The starting design is a nanobody that lays all three of its CDR loops against a DUF4019 domain-containing protein from Undibacterium. All structures and outcomes described here are computed predictions, and none comes from an assay.

Target: MKLLAIFTLIAGMFTHLLANAGETGTAGQIPQAQAIASQWLALLDKDQFTESWKQSATLLQQSVPQHQWQEAMNNIRTSLGTVMSRQLKSAEARSSLPGAPDGEYVVIQYETRYTNKAAAIETITPMKEKDGTWHVAGYYIR

Starting nanobody: QVQLQESGGGLVQPGGSLRLSCAASGTSSLGNDVGWYRQAPGKERELVASITLGWPTKYAESVEGRFTISRDNVKNTLYLQMNSLKPEDTAMYYCRDEFYDSWGQGTQVTVSS

Structure prediction before any mutation:
């Protein structure tokens, strides 16, 4: 007679697993874009500035020469010091951004602490390129 | 830190041109997110144009096609070329570095006949 109570708890667990199916639609591209942004930020954190340009979207590469990007990022990251913490603040899908072509973008913001700047906001903007892949198209810190 | 010094303002007739300069000094180069703001008497300070490295240049709608922002990394200087000036362009113009949270002291532009 106590075996029936265990079966009821197992059935409840299956119901919770099925409840997650609704996340694959509207949110499906934001997690993918966040993963790309996180991988790309790791390049900056390791001082791999040339590689961050090479792995960026065509939009970024066309807006700034590789060497100018490397110099600017090196100067910024030297001034900031090392990353102490980074926490996601927001991620928002956008089809239109000021000064950029219409497309598929995710604007991602992190609250980031550096050894030399206690309260920074990093904004990373992956875009979906023509081949369906996501690459970072924009980055700035305030 | 970066210190910002604007120059090139002045009195000009409608339809005229001015070129503003913002020289950065101190121990740092200009950051990756820089721009020009303006404030007319009795109005809020507004963005005129900005450069974020790796991103397309942004302009306020009221100045697009007439103003051009640029930067010279060798001279560590930000520029604003202002053409076809109108009386409504009269304002104090400020240089801004978003990364260093720095403002210049401003340069006055006055467009009047």
């Amino acid at each position: 007679m106590k075996l029936l109570a265990i079966f009821t708890l197992i059935a409840g667990m299956f119901t919770h697993l099925l409840a997650n199916a609704g996340e694959t639609g509207t949110a499906g591209q934001i997690p993918q874009a966040q993963a790309i942004a996180s991988q790309w930020l790791a390049l900056l954190d390791k001082d791999q500035f040339t590689e961050s340009w090479k792995q960026s979207a065509t939009l970024l590469q066309q807006s700034v020469p590789q060497h100018q990007w490397q110099e600017a990022m090196n100067n910024i990251r030297t001034s900031l010091g090392t990353v102490m913490s980074r926490q996601l603040k927001s991620a928002e899908a956008r089809s239109s951004l000021p000064g950029a072509p219409d497309g598929e973008y995710v604007v991602i913001q992190y609250e980031t602490r550096y050894t030399n700047k206690a309260a920074a906001i990093e904004t990373i903007t992956p875009m979906k390129e023509k081949d369906g892949t996501w690459h970072v198209a924009g980055y700035y810190i305030r | 830190q970066v210190q910002l010094q604007e120059s090139g303002g002045g009195l000009v007739q409608p339809g005229g041109s001015l070129r503003l300069s913002c020289a950065a000094s101190g121990t740092s180069s200009l950051g990756n997110d820089v721009g020009w703001y303006r404030q007319a008497p009795g109005k809020e300070r507004e963005l005129v144009a900005s450069i974020t490295l790796g991103w397309p240049t942004k302009y306020a709608e009221s100045v697009e096609g007439r103003f051009t922002i640029s930067r010279d990394n060798v001279k560590n200087t930000l520029y604003l070329q202002m053409n076809s000036l109108k009386p409504e362009d009269t304002a104090m113009y400020y240089c801004r570095d978003e990364f260093y949270d720095s403002w210049g002291q401003g340069t006055q532009v006055t467009v009047s006949s």

Residues are numbered sequentially along each chain, without an antibody numbering scheme. In CDR1, Asn32 hydrogen-bonds to the backbone of target Tyr139. In CDR2, Trp55 lies among the target's Leu59, Leu97, Ala100, Tyr105, Ala137 and Gly138 and hydrogen-bonds to the backbone of its Pro98. In CDR3, Glu98 forms a salt bridge with target Arg142. Each step mutates the best design so far, called the incumbent, and is judged against it.

The first step puts leucine in place of Phe99, a CDR3 residue resting against the target's helical Ile76, Ser79 and Leu80 and its strand residue Ile141. The predicted effect on binding is favorable, and the variant becomes the incumbent. Leu99 packs against target Leu80, Lys117, Ile141 and Arg142, and its backbone hydrogen-bonds to Lys117. Binder Asn32 also gains a hydrogen bond to the Ile141 backbone. A smaller side chain that is still hydrophobic may let the loops settle closer to the strand.

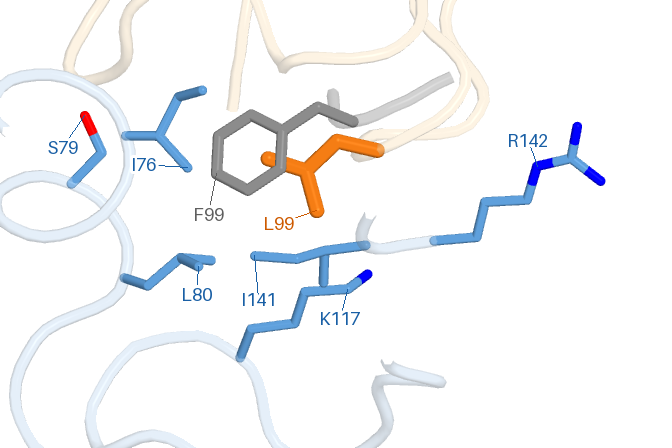
Leucine (orange) in place of Phe99 (gray), with target residues in blue, including Ile76, Leu80, Lys117 and Ile141. These views use one predicted model apiece and draw its polar contacts as dashes; some don't hold up in repeat predictions, and the text doesn't count them.

The next step puts methionine in place of Gly54 in CDR2, which only grazes target Leu59, Leu60, Ser63, Val64, Trp69 and Ala137. This mutation is computed to be highly unfavorable for binding. Met54 reaches target Leu60 and Ser63, but the nanobody shifts and its Trp55 loses the hydrogen bond to Pro98. Glycine's many faint contacts probably indicate a tight space with little room for a long side chain.

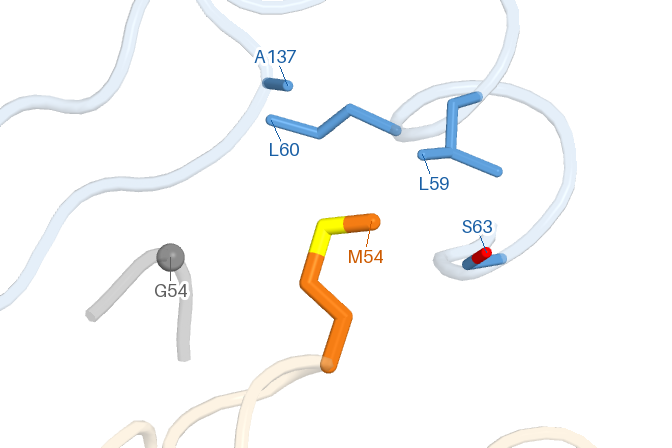
Methionine in place of Gly54, with the old binder overlaid on the new pose, near target Leu59, Leu60, Ser63 and Ala137.

Tryptophan is then tried in place of Asn32, which packs against target Tyr140 and hydrogen-bonds to the backbone of Tyr139 and Ile141. Following this mutation, the nanobody is predicted to bind more weakly. Trp32 lies instead against the target's helical Gln68, Ala72 and Ile76. The added packing apparently cannot repay the loss of a small amide that pairs with the strand backbone.

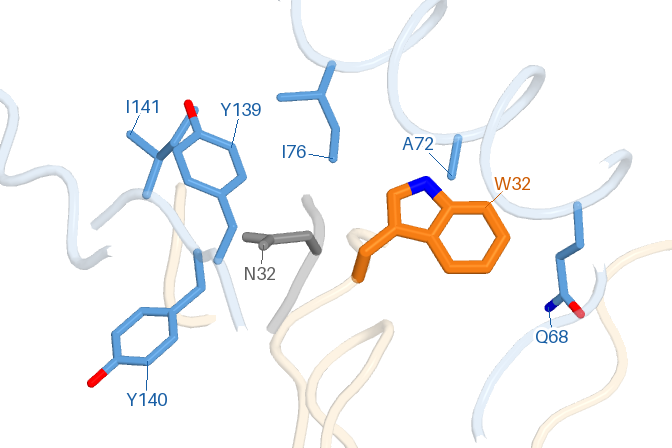
Tryptophan in place of Asn32, with target Gln68, Ala72, Ile76 and Tyr139 to Ile141.

Another step puts serine in place of Leu99, which contacts target Leu80, Lys117, Ile141 and Arg142. Modelled engagement of the target wanes sharply, and no reliable pose emerges. A short, polar side chain presumably leaves the hydrophobic surface around Leu80 and Ile141 uncovered.

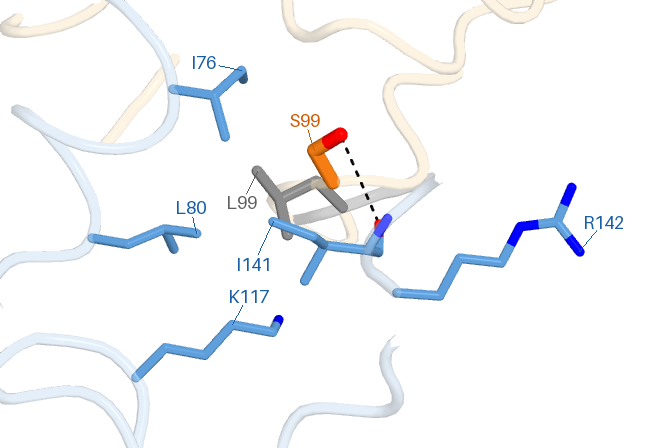
Serine in place of Leu99, with target Ile76, Leu80, Lys117, Ile141 and Arg142.

Serine is also tried in place of Pro56, which touches target Gly99. The predicted effect on binding is severely detrimental, and the nanobody cannot be placed with confidence. So small a contact hardly explains this. Proline restricts the backbone, and here it may hold CDR2 in the shape that presents Trp55.

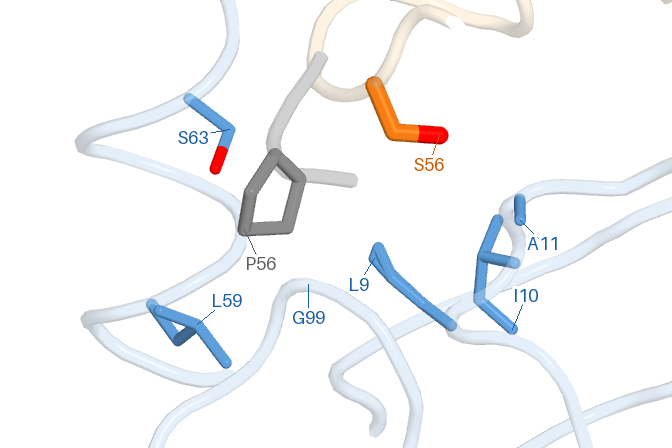
Serine in place of Pro56, with target residues including Leu59, Ser63 and Gly99.

In the same loop, proline goes in place of Leu53, which lies against target Trp69 and Ala72. This change is computed to be very unfavorable for binding, leaving no dependable pose. Proline has less reach than leucine and lacks a backbone NH, so it may both remove packing and distort the loop.

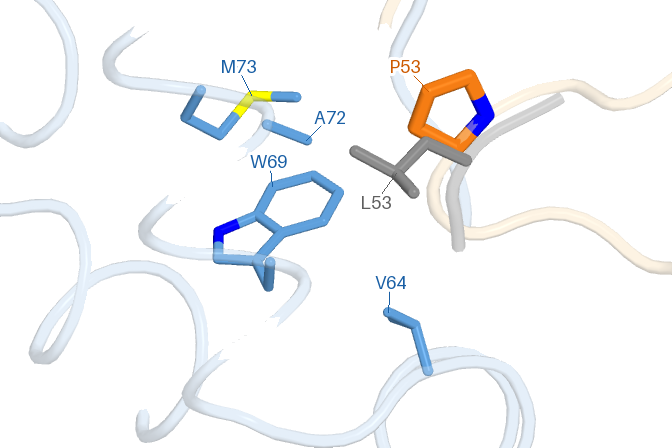
Proline in place of Leu53, with target Val64, Trp69, Ala72 and Met73.

The following step puts isoleucine in place of Leu53, again beside target Trp69 and Ala72. The nanobody is now expected to bind about as strongly as before, and the incumbent stays. Ile53 keeps these contacts and adds target Val64, while gains elsewhere come with losses, including the hydrogen bond from binder Asn32 to Ile141. The site seems to accept either branched hydrophobic side chain.

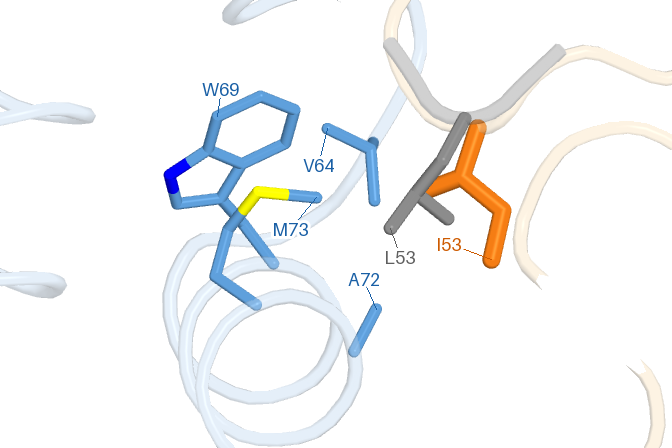
Isoleucine in place of Leu53, with target Val64, Trp69, Ala72 and Met73.

In CDR1, threonine is tried in place of Ser28, which just brushes target Ser79. Predicted engagement persists essentially unchanged, and the mutation is not kept. Thr28 does pack against Ser79, but an extra methyl group at the rim probably buries too little surface to matter.

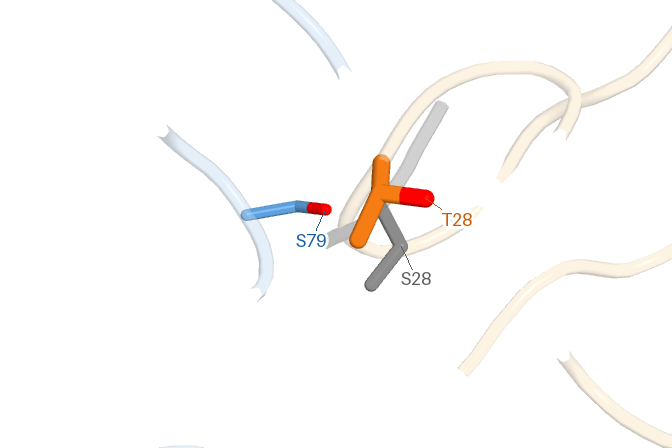
Threonine in place of Ser28, beside target Ser79.

Next comes tyrosine in place of Leu30, which makes only glancing contact with target Ile76. The computed effect on binding is detrimental. Tyr30 finds no stable partner, and the hydrogen bonds from binder Asn32 to Tyr139 and from binder Trp55 to Pro98 disappear. The larger ring may disturb how the loops sit while contributing nothing itself.

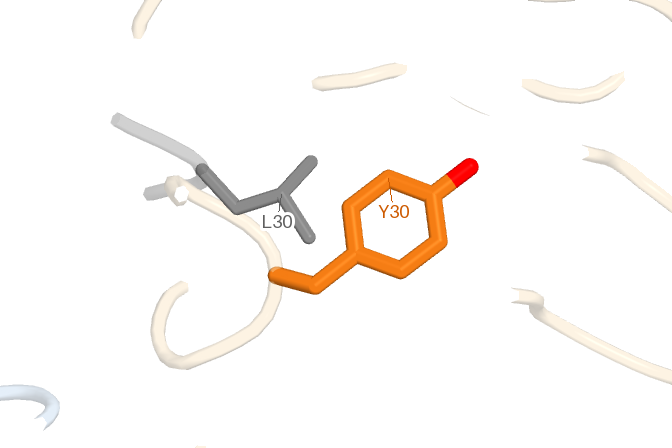
Tyrosine in place of Leu30, with no target residue near enough to draw.

A further step puts tryptophan in place of Asp33, which forms a salt bridge with target Arg142. This is predicted to be highly unfavorable for binding, and no convincing pose is found. The bulky indole may not fit against the strand, although this step alone cannot separate crowding from loss of the charge.

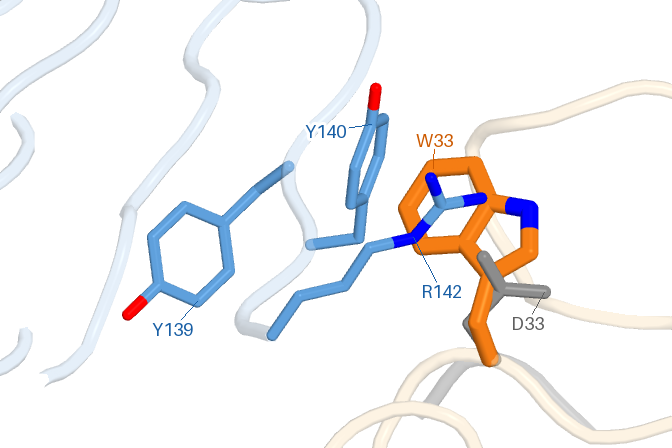
Tryptophan in place of Asp33, overlaid on the earlier design's pose, near target Tyr139, Tyr140 and Arg142.

Leucine is then tried in place of Gly54, which skims the target surface around Leu60, Ser63, Val64 and Trp69. After this mutation, the nanobody is expected to bind far more weakly, and its placement is uncertain. As with methionine, lack of room is the likely cause, though the loop may also need a backbone conformation that favors glycine.

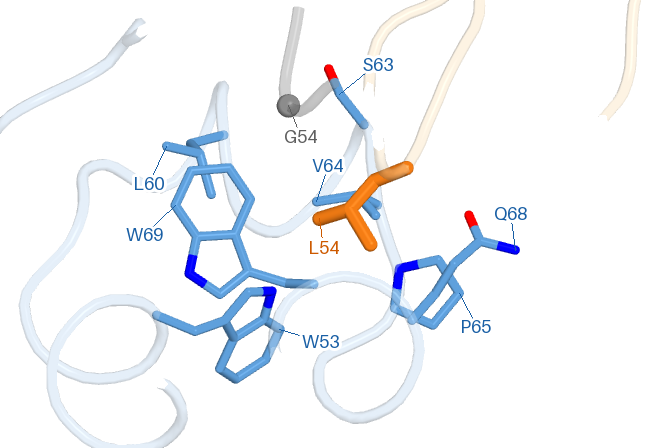
Leucine in place of Gly54, overlaid on the earlier design's pose, near target Leu60, Ser63, Val64 and Trp69.

Another step puts leucine in place of Asp33, the salt-bridge partner of target Arg142. Modelled engagement intensifies, and this variant, which also carries Leu99, becomes the incumbent. Leu33 packs against target Tyr140 and Arg142, while binder Trp55 gains contact with Thr125 and binder Leu99 with Ile76. An exposed salt bridge often yields little because both charges are well solvated when apart, so covering the tyrosine ring may be worth more. The charge is evidently dispensable, which suggests that tryptophan's difficulty here is its size.

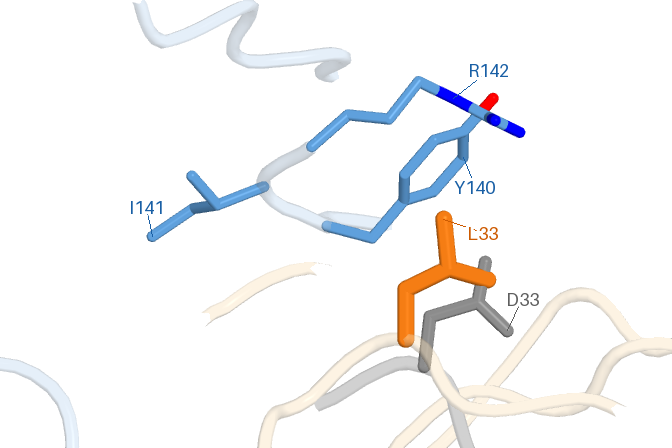
Leucine in place of Asp33, with target Tyr140, Ile141 and Arg142.

Phenylalanine is next tried in place of Ser29, which rests against target Asn75. The predicted effect on binding is detrimental. Phe29 makes no lasting contact, and packing is lost between binder Asn32 and Tyr140 and between binder Leu53 and Ala72. This polar edge seems to offer no pocket for an aromatic ring.

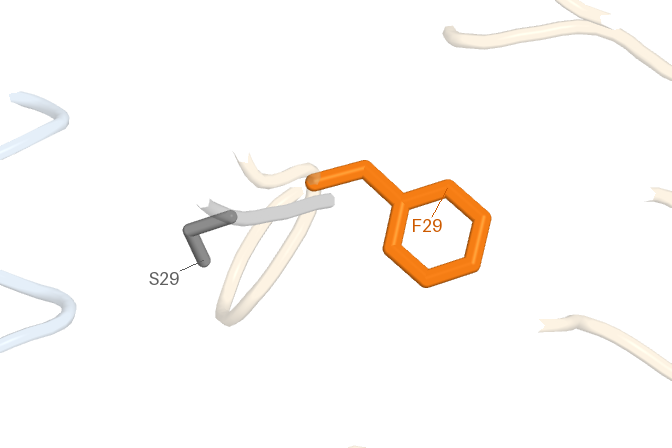
Phenylalanine in place of Ser29, with the old binder overlaid on the new pose and no target residue near enough to draw.

In CDR3, histidine goes in place of Leu99, which now packs against target Ile76 and Leu80. The mutation is computed to be unfavorable for binding. His99 keeps those contacts and hydrogen-bonds to target Ser79, but binder Glu98 loses its packing against Arg142. A flat, polar ring probably suits this hydrophobic patch less well than leucine, even with an added hydrogen bond.

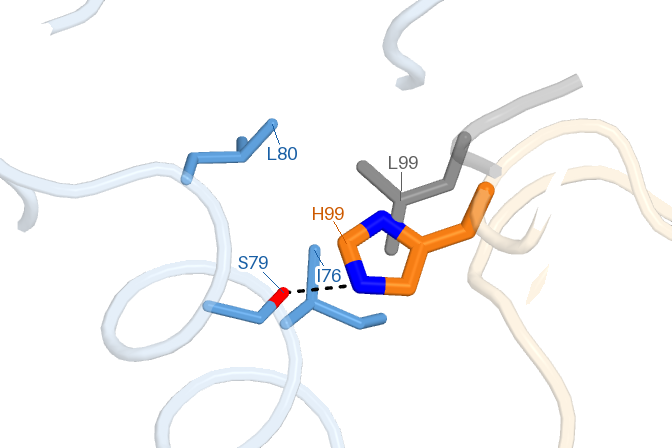
Histidine in place of Leu99, with target Ile76, Ser79 and Leu80.

Asparagine is then tried in place of Lys58, a CDR2 residue in marginal contact with target Tyr140. Following this mutation, the nanobody is predicted to bind about as strongly as before, so the incumbent stands. Asn58 merely grazes target Pro98, and neither side chain seems close enough to contribute much.

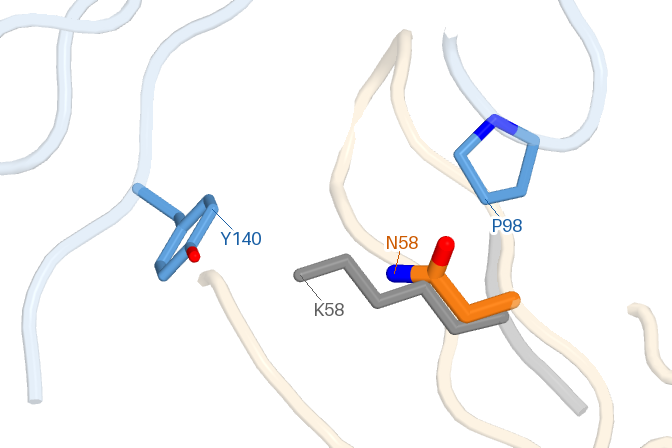
Asparagine in place of Lys58, with target Pro98 and Tyr140.

The best design overall therefore has leucine in place of both Asp33 and Phe99. It is predicted to bind far better than the starting nanobody, although its modelled interface carries only moderate confidence.

Final nanobody: QVQLQESGGGLVQPGGSLRLSCAASGTSSLGNLVGWYRQAPGKERELVASITLGWPTKYAESVEGRFTISRDNVKNTLYLQMNSLKPEDTAMYYCRDELYDSWGQGTQVTVSS

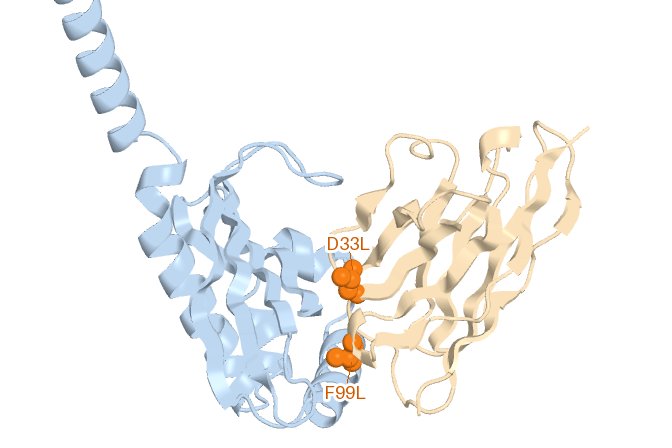
The whole final complex, with the target in pale blue, the nanobody in pale orange and the mutated side chains as orange spheres.

For this target, the predictions favor medium-sized aliphatic side chains on the binder: leucine at 99 against target Ile76 and Leu80, leucine at 33 against Tyr140 and Arg142, and leucine or isoleucine at 53 against Trp69 and Ala72. They also favor keeping the binder's Asn32 for hydrogen bonding to the strand backbone, and its Gly54 and Pro56 on either side of Trp55. That tryptophan makes extensive modelled contacts, and binder Glu98 and Asp101 form salt bridges with target Arg142 and Lys117, but no step tests these three directly. Binder positions 28 and 58 tolerate the modest changes tried. The predictions argue against large aromatic residues at 29, 30, 32 and 33, bulk at 54, proline at 53, and polar side chains at 99.